# Nanobody mutations against a TACK group nucleotidyltransferase domain-containing protein

The target was a nucleotidyltransferase domain-containing protein from the TACK group.

Target sequence: MSPWHLGVLTMPLRSLNGLRELFLRRRAELIKRQDELFSEFTRKITCKYRKCSIVLFGSRARGTHVSYSDYDVAVIFEKISDGFKLIEELRRLKPRGFSLDLIVFELKDLEDPLVKKMLSDCVILYDALKVSNILEKKINK

Starting nanobody, numbered sequentially along the chain: QLQLVESGGGLVQAGGSMRLSCAASRNIMSYFMGWHRQAPGKQRELVAKIYNRYTDYADSVKGRFTISRDNTKNTVYLQMNSLKVEDTAVYYCAAQTYLLDADYWGQGTQVTVSS

Co-folded model of the target and the binder:
């Protein structure tokens, strides 16, 4: 094919397919940066609170998210003495650069049918309390 | 995105009781939910807050007011007992994702306590 045949092969970088590819690449790069920041957040939690479990749910756990989707996170403790103080301390560990939807549960809250439904498609990120035994059995139904 | 609608306000005699409701358009488990009030000529103040099972109250209402929620109805309640003339205010439902700022507010409902 001569280079003088300027069809689809020689279209500008901003062709319809090229624009779609650029948009998708930028979105993937943004999500990757957000995932790195989110991993930093979860590491800070486990450094400060070793006896917990951390669960991701919602669109990011399902893989159906976009760049502006929340990270829906549940942090589970065996018992909590001051829930307002605890969640405030957890949120202060959050770096800028992603949207967070944070819930704190005690282990007994996993018996609530509404909580089970909320966590039905979750990804367990850290599991010192072994909630995987509870959630996997209850969620796989 | 989140919409809040208060109801249940009105006129009540001192010593009486009243229950306020706040219906949310979405699941509220991840939000700090609260009741605030603003009396004529005063700044808006937090009255009660709830997160999951945890509640807290302003000193002026402790023992008289109870905040609760029904997650199946996405609704928060404020039960107000032993009402005083000083409790007269517009009461606002609020939802926030961080303690320092409210992200969403209802329109408010008037509570008037007559002597």
């Amino acid at each position: 094919m001569s280079p003088w045949h300027l069809g689809v092969l020689t279209m500008p970088l901003r062709s319809l397919n090229g624009l779609r590819e650029l948009f998708l690449r930028r979105r993937a790069e943004l999500i990757k940066r957000q995932d790195e920041l989110f991993s930093e957040f979860t590491r800070k939690i486990t450094c400060k609170y070793r006896k917990c479990s951390i669960v991701l749910f919602g669109s990011r756990a399902r893989g159906t998210h976009v760049s502006y989707s929340d990270y829906d996170v549940a942090v589970i403790f065996e018992k909590i003495s001051d829930g307002f103080k605890l969640i405030e301390e957890l949120r202060r560990l959050k770096p800028r650069g992603f949207s967070l939807d944070l819930i704190v549960f005690e282990l007994k809250d996993l018996e609530d049918p509404l909580v089970k439904k909320m966590l039905s498609d979750c990804v367990i990120l850290y599991d010192a309390l072994k909630v995987s035994n509870i959630l996997e059995k209850k969620i796989n139904k | 995105q989140l919409q809040l609608v208060e109801s249940g306000g009105g006129l009540v005699q001192a010593g009486g009781s009243m229950r306020l409701s706040c219906a949310a358009s979405r699941n509220i488990m991840s939000y700090f939910m609260g009741w605030h009030r603003q009396a004529p000529g005063k700044q808006r103040e937090l009255v009660a807050k709830i997160y999951n099972r945890y509640t807290d109250y302003a000193d002026s209402v402790k023992g008289r007011f109870t905040i609760s929620r029904d997650n199946t109805k996405n609704t928060v309640y404020l039960q107000m007992n032993s009402l005083k003339v000083e409790d007269t205010a517009v009461y606002y439902c609020a939802a926030q994702t961080y303690l320092l700022d409210a992200d969403y507010w209802g329109q408010g409902t008037q509570v008037t306590v007559s002597s």

All structures and changes in binding described here were predicted, not measured.

## R to W at position 53

The binder's R53, in CDR2, formed salt bridges with target E106 and D109, close to the like-charged K108. Tryptophan was predicted to weaken binding. No reliable pose emerged, but losing the positive charge beside this acidic patch was a likely cause.

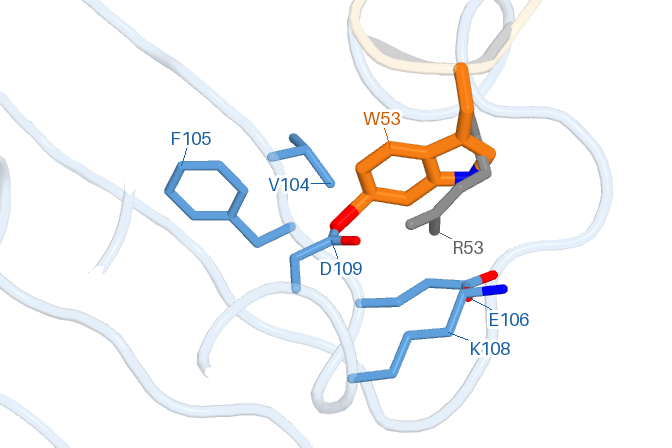
R to W at position 53, with the old side chain gray, the new one orange, and target residues including E106, K108 and D109 blue. Throughout, dashed lines are the polar contacts of just the one model drawn; a bond that most other predictions lack is treated as absent in the text.

## I to W at position 50 and Y to I at position 54

Also in CDR2, I50 grazed target F84, while Y54 lay against target I80, G83 and F84 and hydrogen-bonded to E106. The double mutant underperformed in silico. It could not be placed with confidence, and neither mutation could be blamed alone.

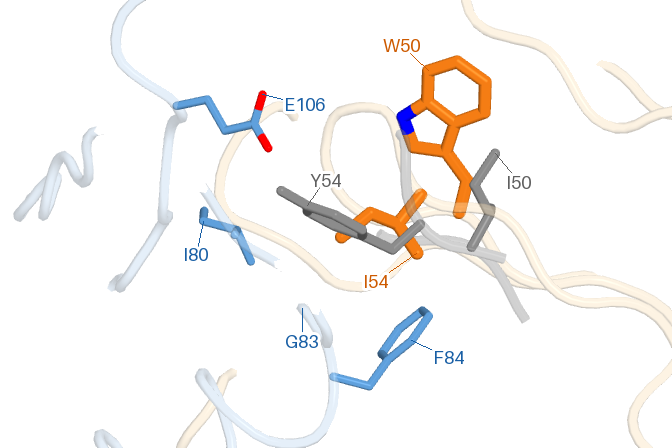
I to W at position 50 and Y to I at position 54, near target I80, F84 and E106.

## M to A at position 29

M29, in CDR1, rested on the target's helical residues L114 and M118. Trimming it to alanine was computed to be unfavorable. The pose was uncertain, though a methyl group was probably too short to reach this hydrophobic patch.

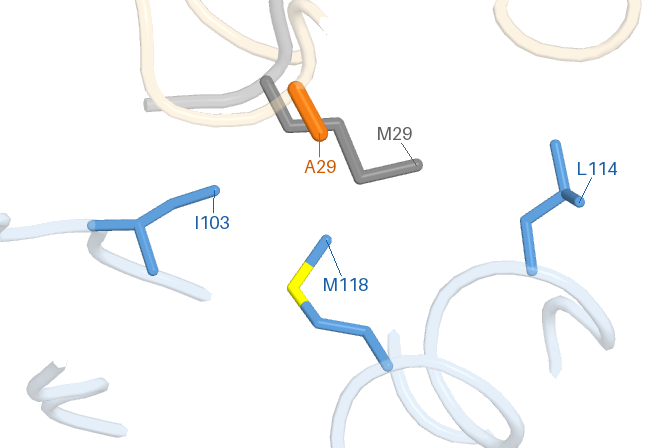
M to A at position 29, with target I103, L114 and M118.

## N to S at position 52

The binder's N52 hydrogen-bonded to target D109 and the V104 backbone. Serine was predicted to be harmless, but brought no gain and was not kept. It only brushed D109, suggesting that those bonds contributed little net stability.

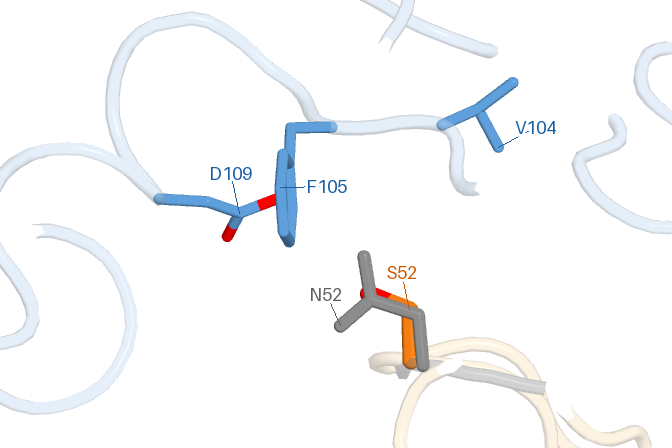
N to S at position 52, beside target V104, F105 and D109.

## I to W at position 50 and Y to H at position 54

This trial again enlarged the binder's I50, at the edge of target F84, while histidine replaced the tyrosine covering target I80, G83 and F84. The pair was predicted to be harmful. Without a dependable pose, contacts could not explain why.

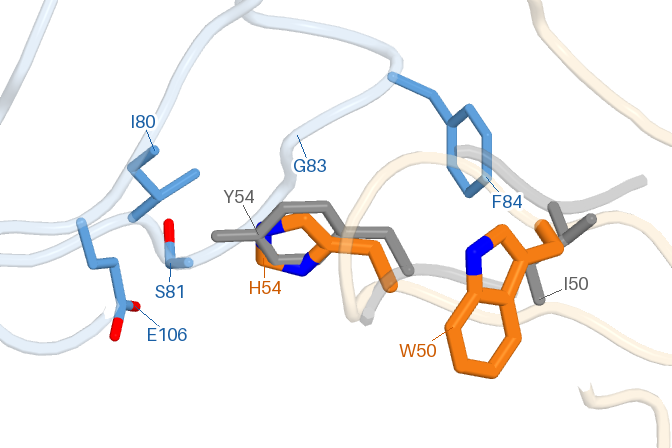
I to W at position 50 and Y to H at position 54, near target I80, G83 and F84.

## Y to W at position 54

Here the binder's Y54, with its packing on target I80, G83 and F84 and its hydrogen bond to E106, was mutated alone. Tryptophan outperformed it in silico by a wide margin, and this variant became the parent sequence. The indole kept that packing and reached target V104. Its broader nonpolar face apparently more than repaid the lost hydrogen bond.

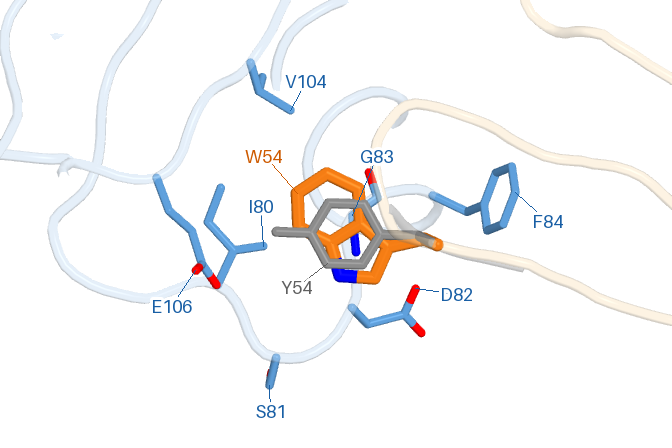
Y to W at position 54, among target I80, G83, F84, V104 and E106.

## N to M at position 27 and W to I at position 54

N27, in CDR1, skimmed target M118, whereas W54 spanned target I80, G83, F84 and V104. Mutating both was predicted to weaken binding greatly. There was no trustworthy pose; removal of the indole was the likelier cause, though this trial did not isolate it.

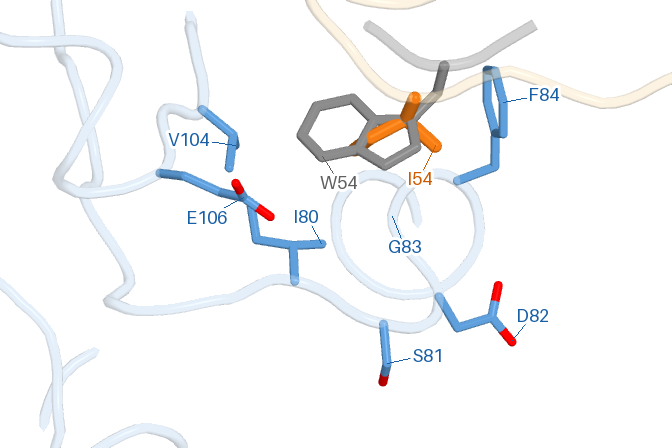
W to I at position 54, with target I80, F84 and V104.

## W to M at position 54

Methionine alone now replaced the indole lying across target I80, G83, F84 and V104. This was computed to be strongly unfavorable. The pose was unresolved, but hydrophobicity alone seemed insufficient: a flexible chain probably could not stand in for a broad, rigid ring system.

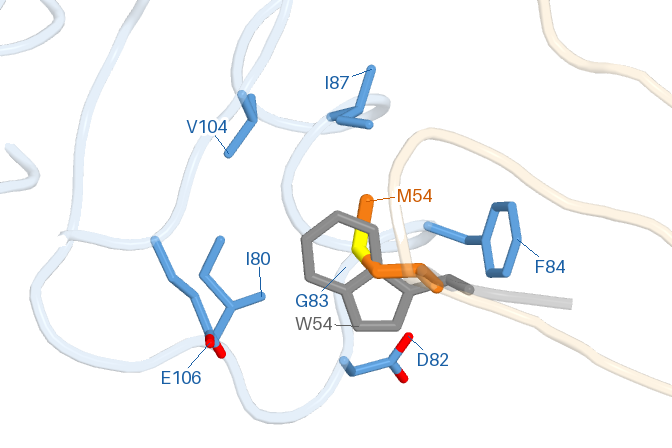
W to M at position 54, near target I80, F84, I87 and V104.

## I to W at position 50

The binder's I50, in marginal contact with target F84, was next mutated by itself. The variant underperformed the parent sequence in silico. Tryptophan made the same marginal contact, so the interface offered no explanation; its bulk may have sat poorly within the nanobody.

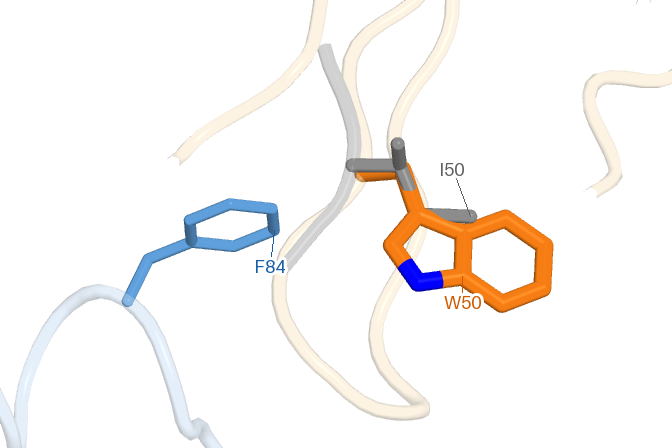
I to W at position 50, beside target F84.

## Y to W at position 51 and N to W at position 52

The binder's Y51 pressed against target F84, I87 and V104 and hydrogen-bonded to the L102 and V104 backbone. Its neighbor N52 bonded to target V104 and D109. Tryptophans at both positions were predicted to be harmful. W51 added packing with target I103, and W52 with target F105 and V115 while still bonding to D109. The backbone bonds disappeared, however, which may have outweighed the added packing.

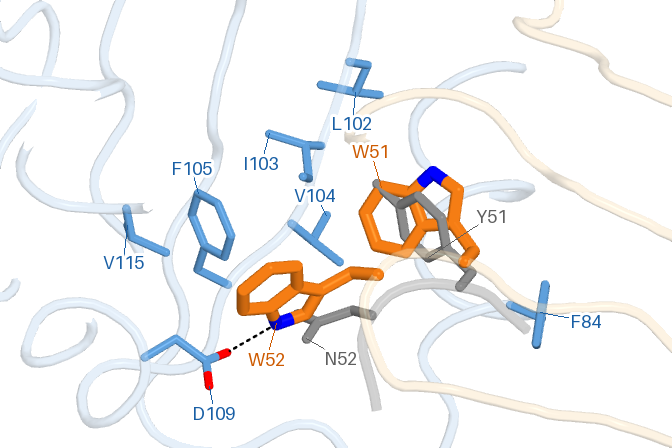
Y to W at position 51 and N to W at position 52, with target F84, V104, F105 and D109.

## Y to F at position 51 and D to F at position 56

One mutation removed the Y51 hydroxyl from beside the target's strand, and the other replaced the binder's D56, which scarcely met target F84. Together they were computed to be highly unfavorable. F51 contacted target F84, I87 and I103 without backbone hydrogen bonds, and F56 remained peripheral. The missing hydroxyl was a plausible cause, although position 56 could have contributed.

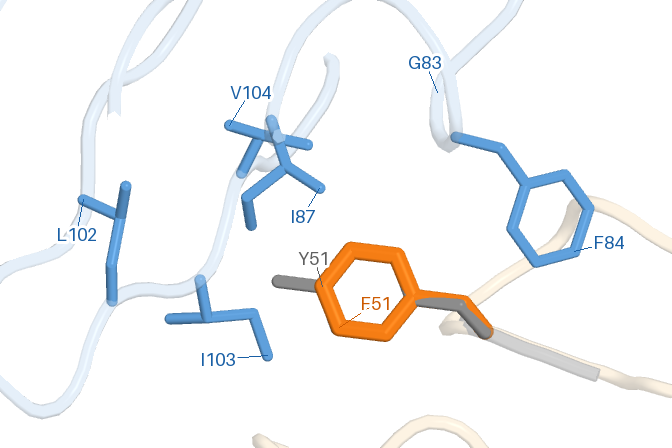
Y to F at position 51, near target F84, I87, L102 and V104.

## F to I at position 32

In the parent sequence, F32 of CDR1 leaned on target F84, I87 and R91. Isoleucine was predicted to strengthen binding greatly and was carried forward. It retained only F84, while the binder's W54 and Y98 lost their packing on target V104 and R91, respectively. These losses did not explain the gain, though a smaller side chain may have eased crowding against the helix.

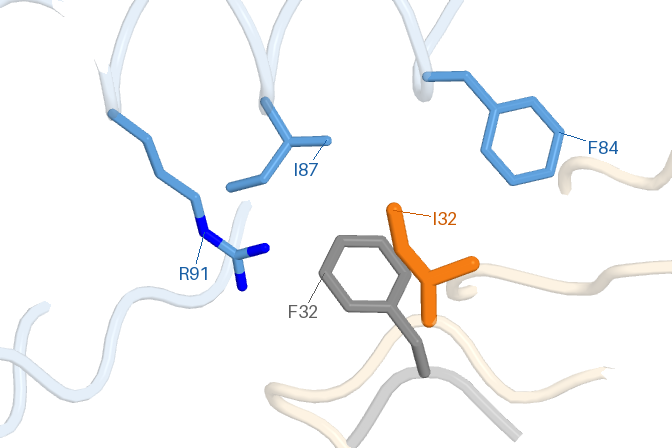
F to I at position 32, facing target F84, I87 and R91.

## L to G at position 100

The binder's L100, in CDR3, had no persistent contact with the target. Glycine was computed to be neutral and was not adopted. It too stayed clear of the target, which probably explained the indifference, although binder M29 picked up target I103 and binder Y98 regained target R91.

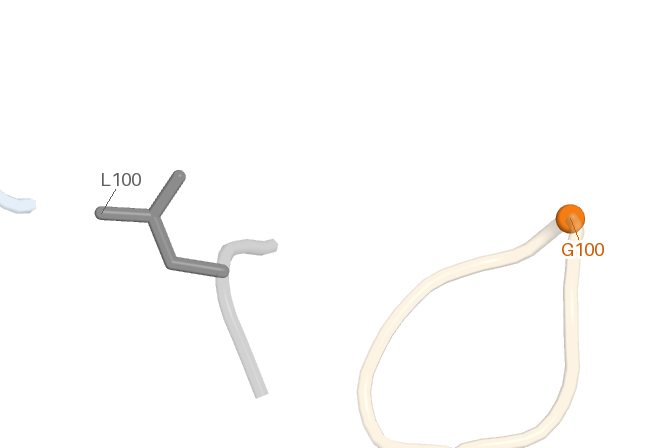
L to G at position 100, with the old binder laid onto the new pose and no target residue close enough to draw.

## N to L at position 27 and Y to F at position 98

The binder's N27 made only glancing contact with target M118, as did Y98 of CDR3 with target R91. The double mutation was predicted to be helpful and gave the new parent sequence.

L27 made no lasting contact, but F98 nestled among target I87, L90, R91, L100 and L102, with a backbone hydrogen bond to R91. Binder T72, L99 and L100 gained packing on target L114, L100 and R91, respectively, while binder S30 lost its backbone bond to R91 and binder I32 left F84. Shedding the hydroxyl probably let ring 98 enter a hydrophobic pocket, although neither mutation was tested alone.

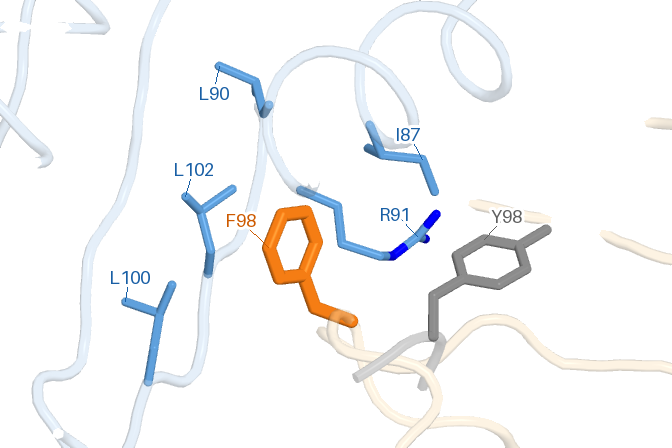
Y to F at position 98, with the old binder laid onto the new pose, among target I87, L90, R91, L100 and L102.

## W to P at position 54

The binder's W54 now covered target I80, G83, F84 and E106. Proline underperformed it severely in silico. Only the G83 and F84 contacts survived, and binder I32, N52 and F98 also lost interactions. The small ring presumably left the patch partly uncovered and may have distorted CDR2.

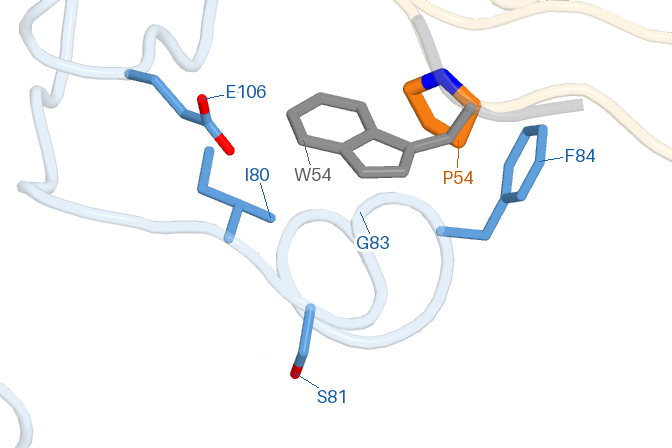
W to P at position 54, with target I80, G83, F84 and E106.

## K to R at position 49 and D to K at position 56

The binder's K49 lay against target F84, which its D56 only brushed. Mutating the two was predicted to weaken binding. Both new residues made much the same contacts, but despite gains elsewhere, binder F98 lost target I87 and L90, and binder T72 lost target L114. Looser seating of F98 may have been responsible.

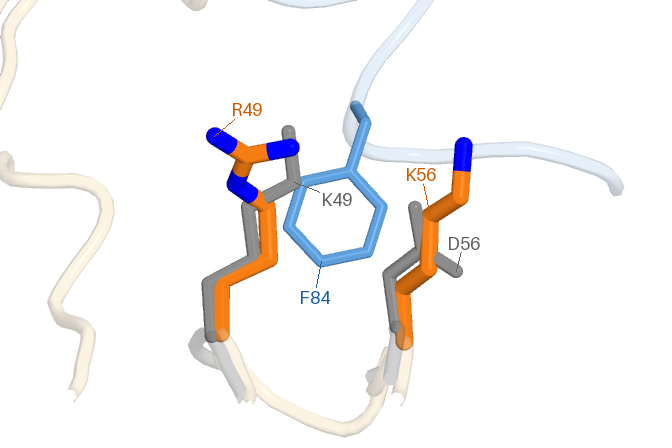
K to R at position 49 and D to K at position 56, beside target F84.

## Y to M at position 51

In the parent sequence, Y51 sat on target F84 and I87 and hydrogen-bonded to the V104 backbone. Methionine was computed to be unfavorable. It packed against target G83, F84 and I87 without that bond, and binder S30 lost its hold on target D101 and I103. As with the earlier replacements here, packing seemed unable to substitute for the hydroxyl.

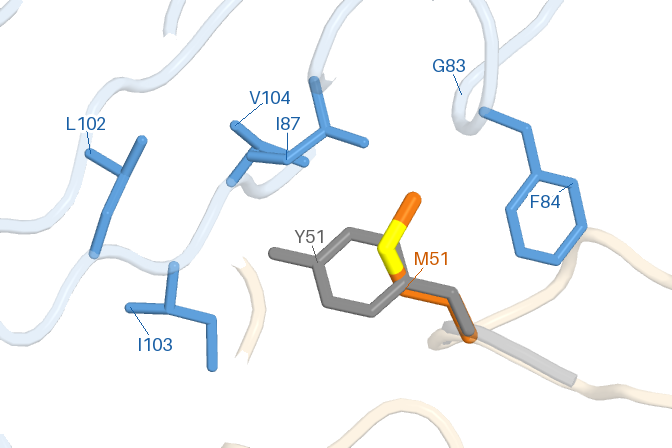
Y to M at position 51, near target G83, F84, I87 and V104.

## The design with L27, I32, W54 and F98

The best design carried N to L at position 27, F to I at position 32, Y to W at position 54 and Y to F at position 98. It far outperformed the start in silico, with a confidently modelled interface.

Final sequence: QLQLVESGGGLVQAGGSMRLSCAASRLIMSYIMGWHRQAPGKQRELVAKIYNRWTDYADSVKGRFTISRDNTKNTVYLQMNSLKVEDTAVYYCAAQTFLLDADYWGQGTQVTVSS

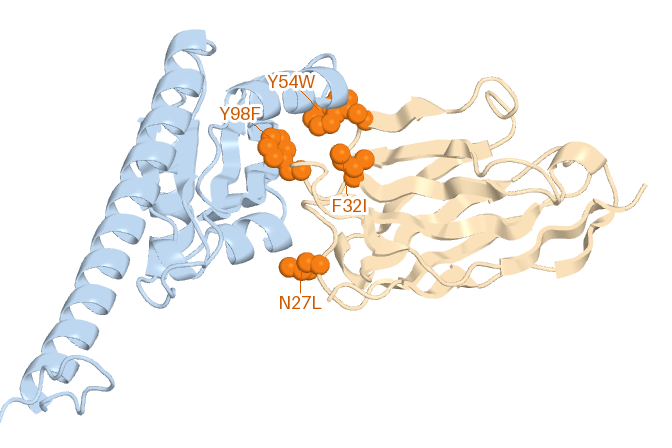
The whole final complex, with the target pale blue, the binder pale orange and side chains that differ from the start as orange spheres.

## What this target wanted from a binder

The predictions favored well-fitted hydrophobic side chains around the target helix bearing F84 and I87. On the binder, that meant tryptophan at 54, isoleucine rather than phenylalanine at 32, and probably phenylalanine at 98, tested only alongside leucine at 27. They also favored keeping methionine at 29 against target L114 and M118, tyrosine at 51 for its bond to the strand backbone, and arginine at 53 beside target E106 and D109.

Serine at binder position 52 and glycine at 100 were tolerated when tried. The predictions argued against small or nonaromatic residues at 54, losing the hydroxyl at 51, alanine at 29, tryptophan at 50 or 53, and pairing arginine at 49 with lysine at 56.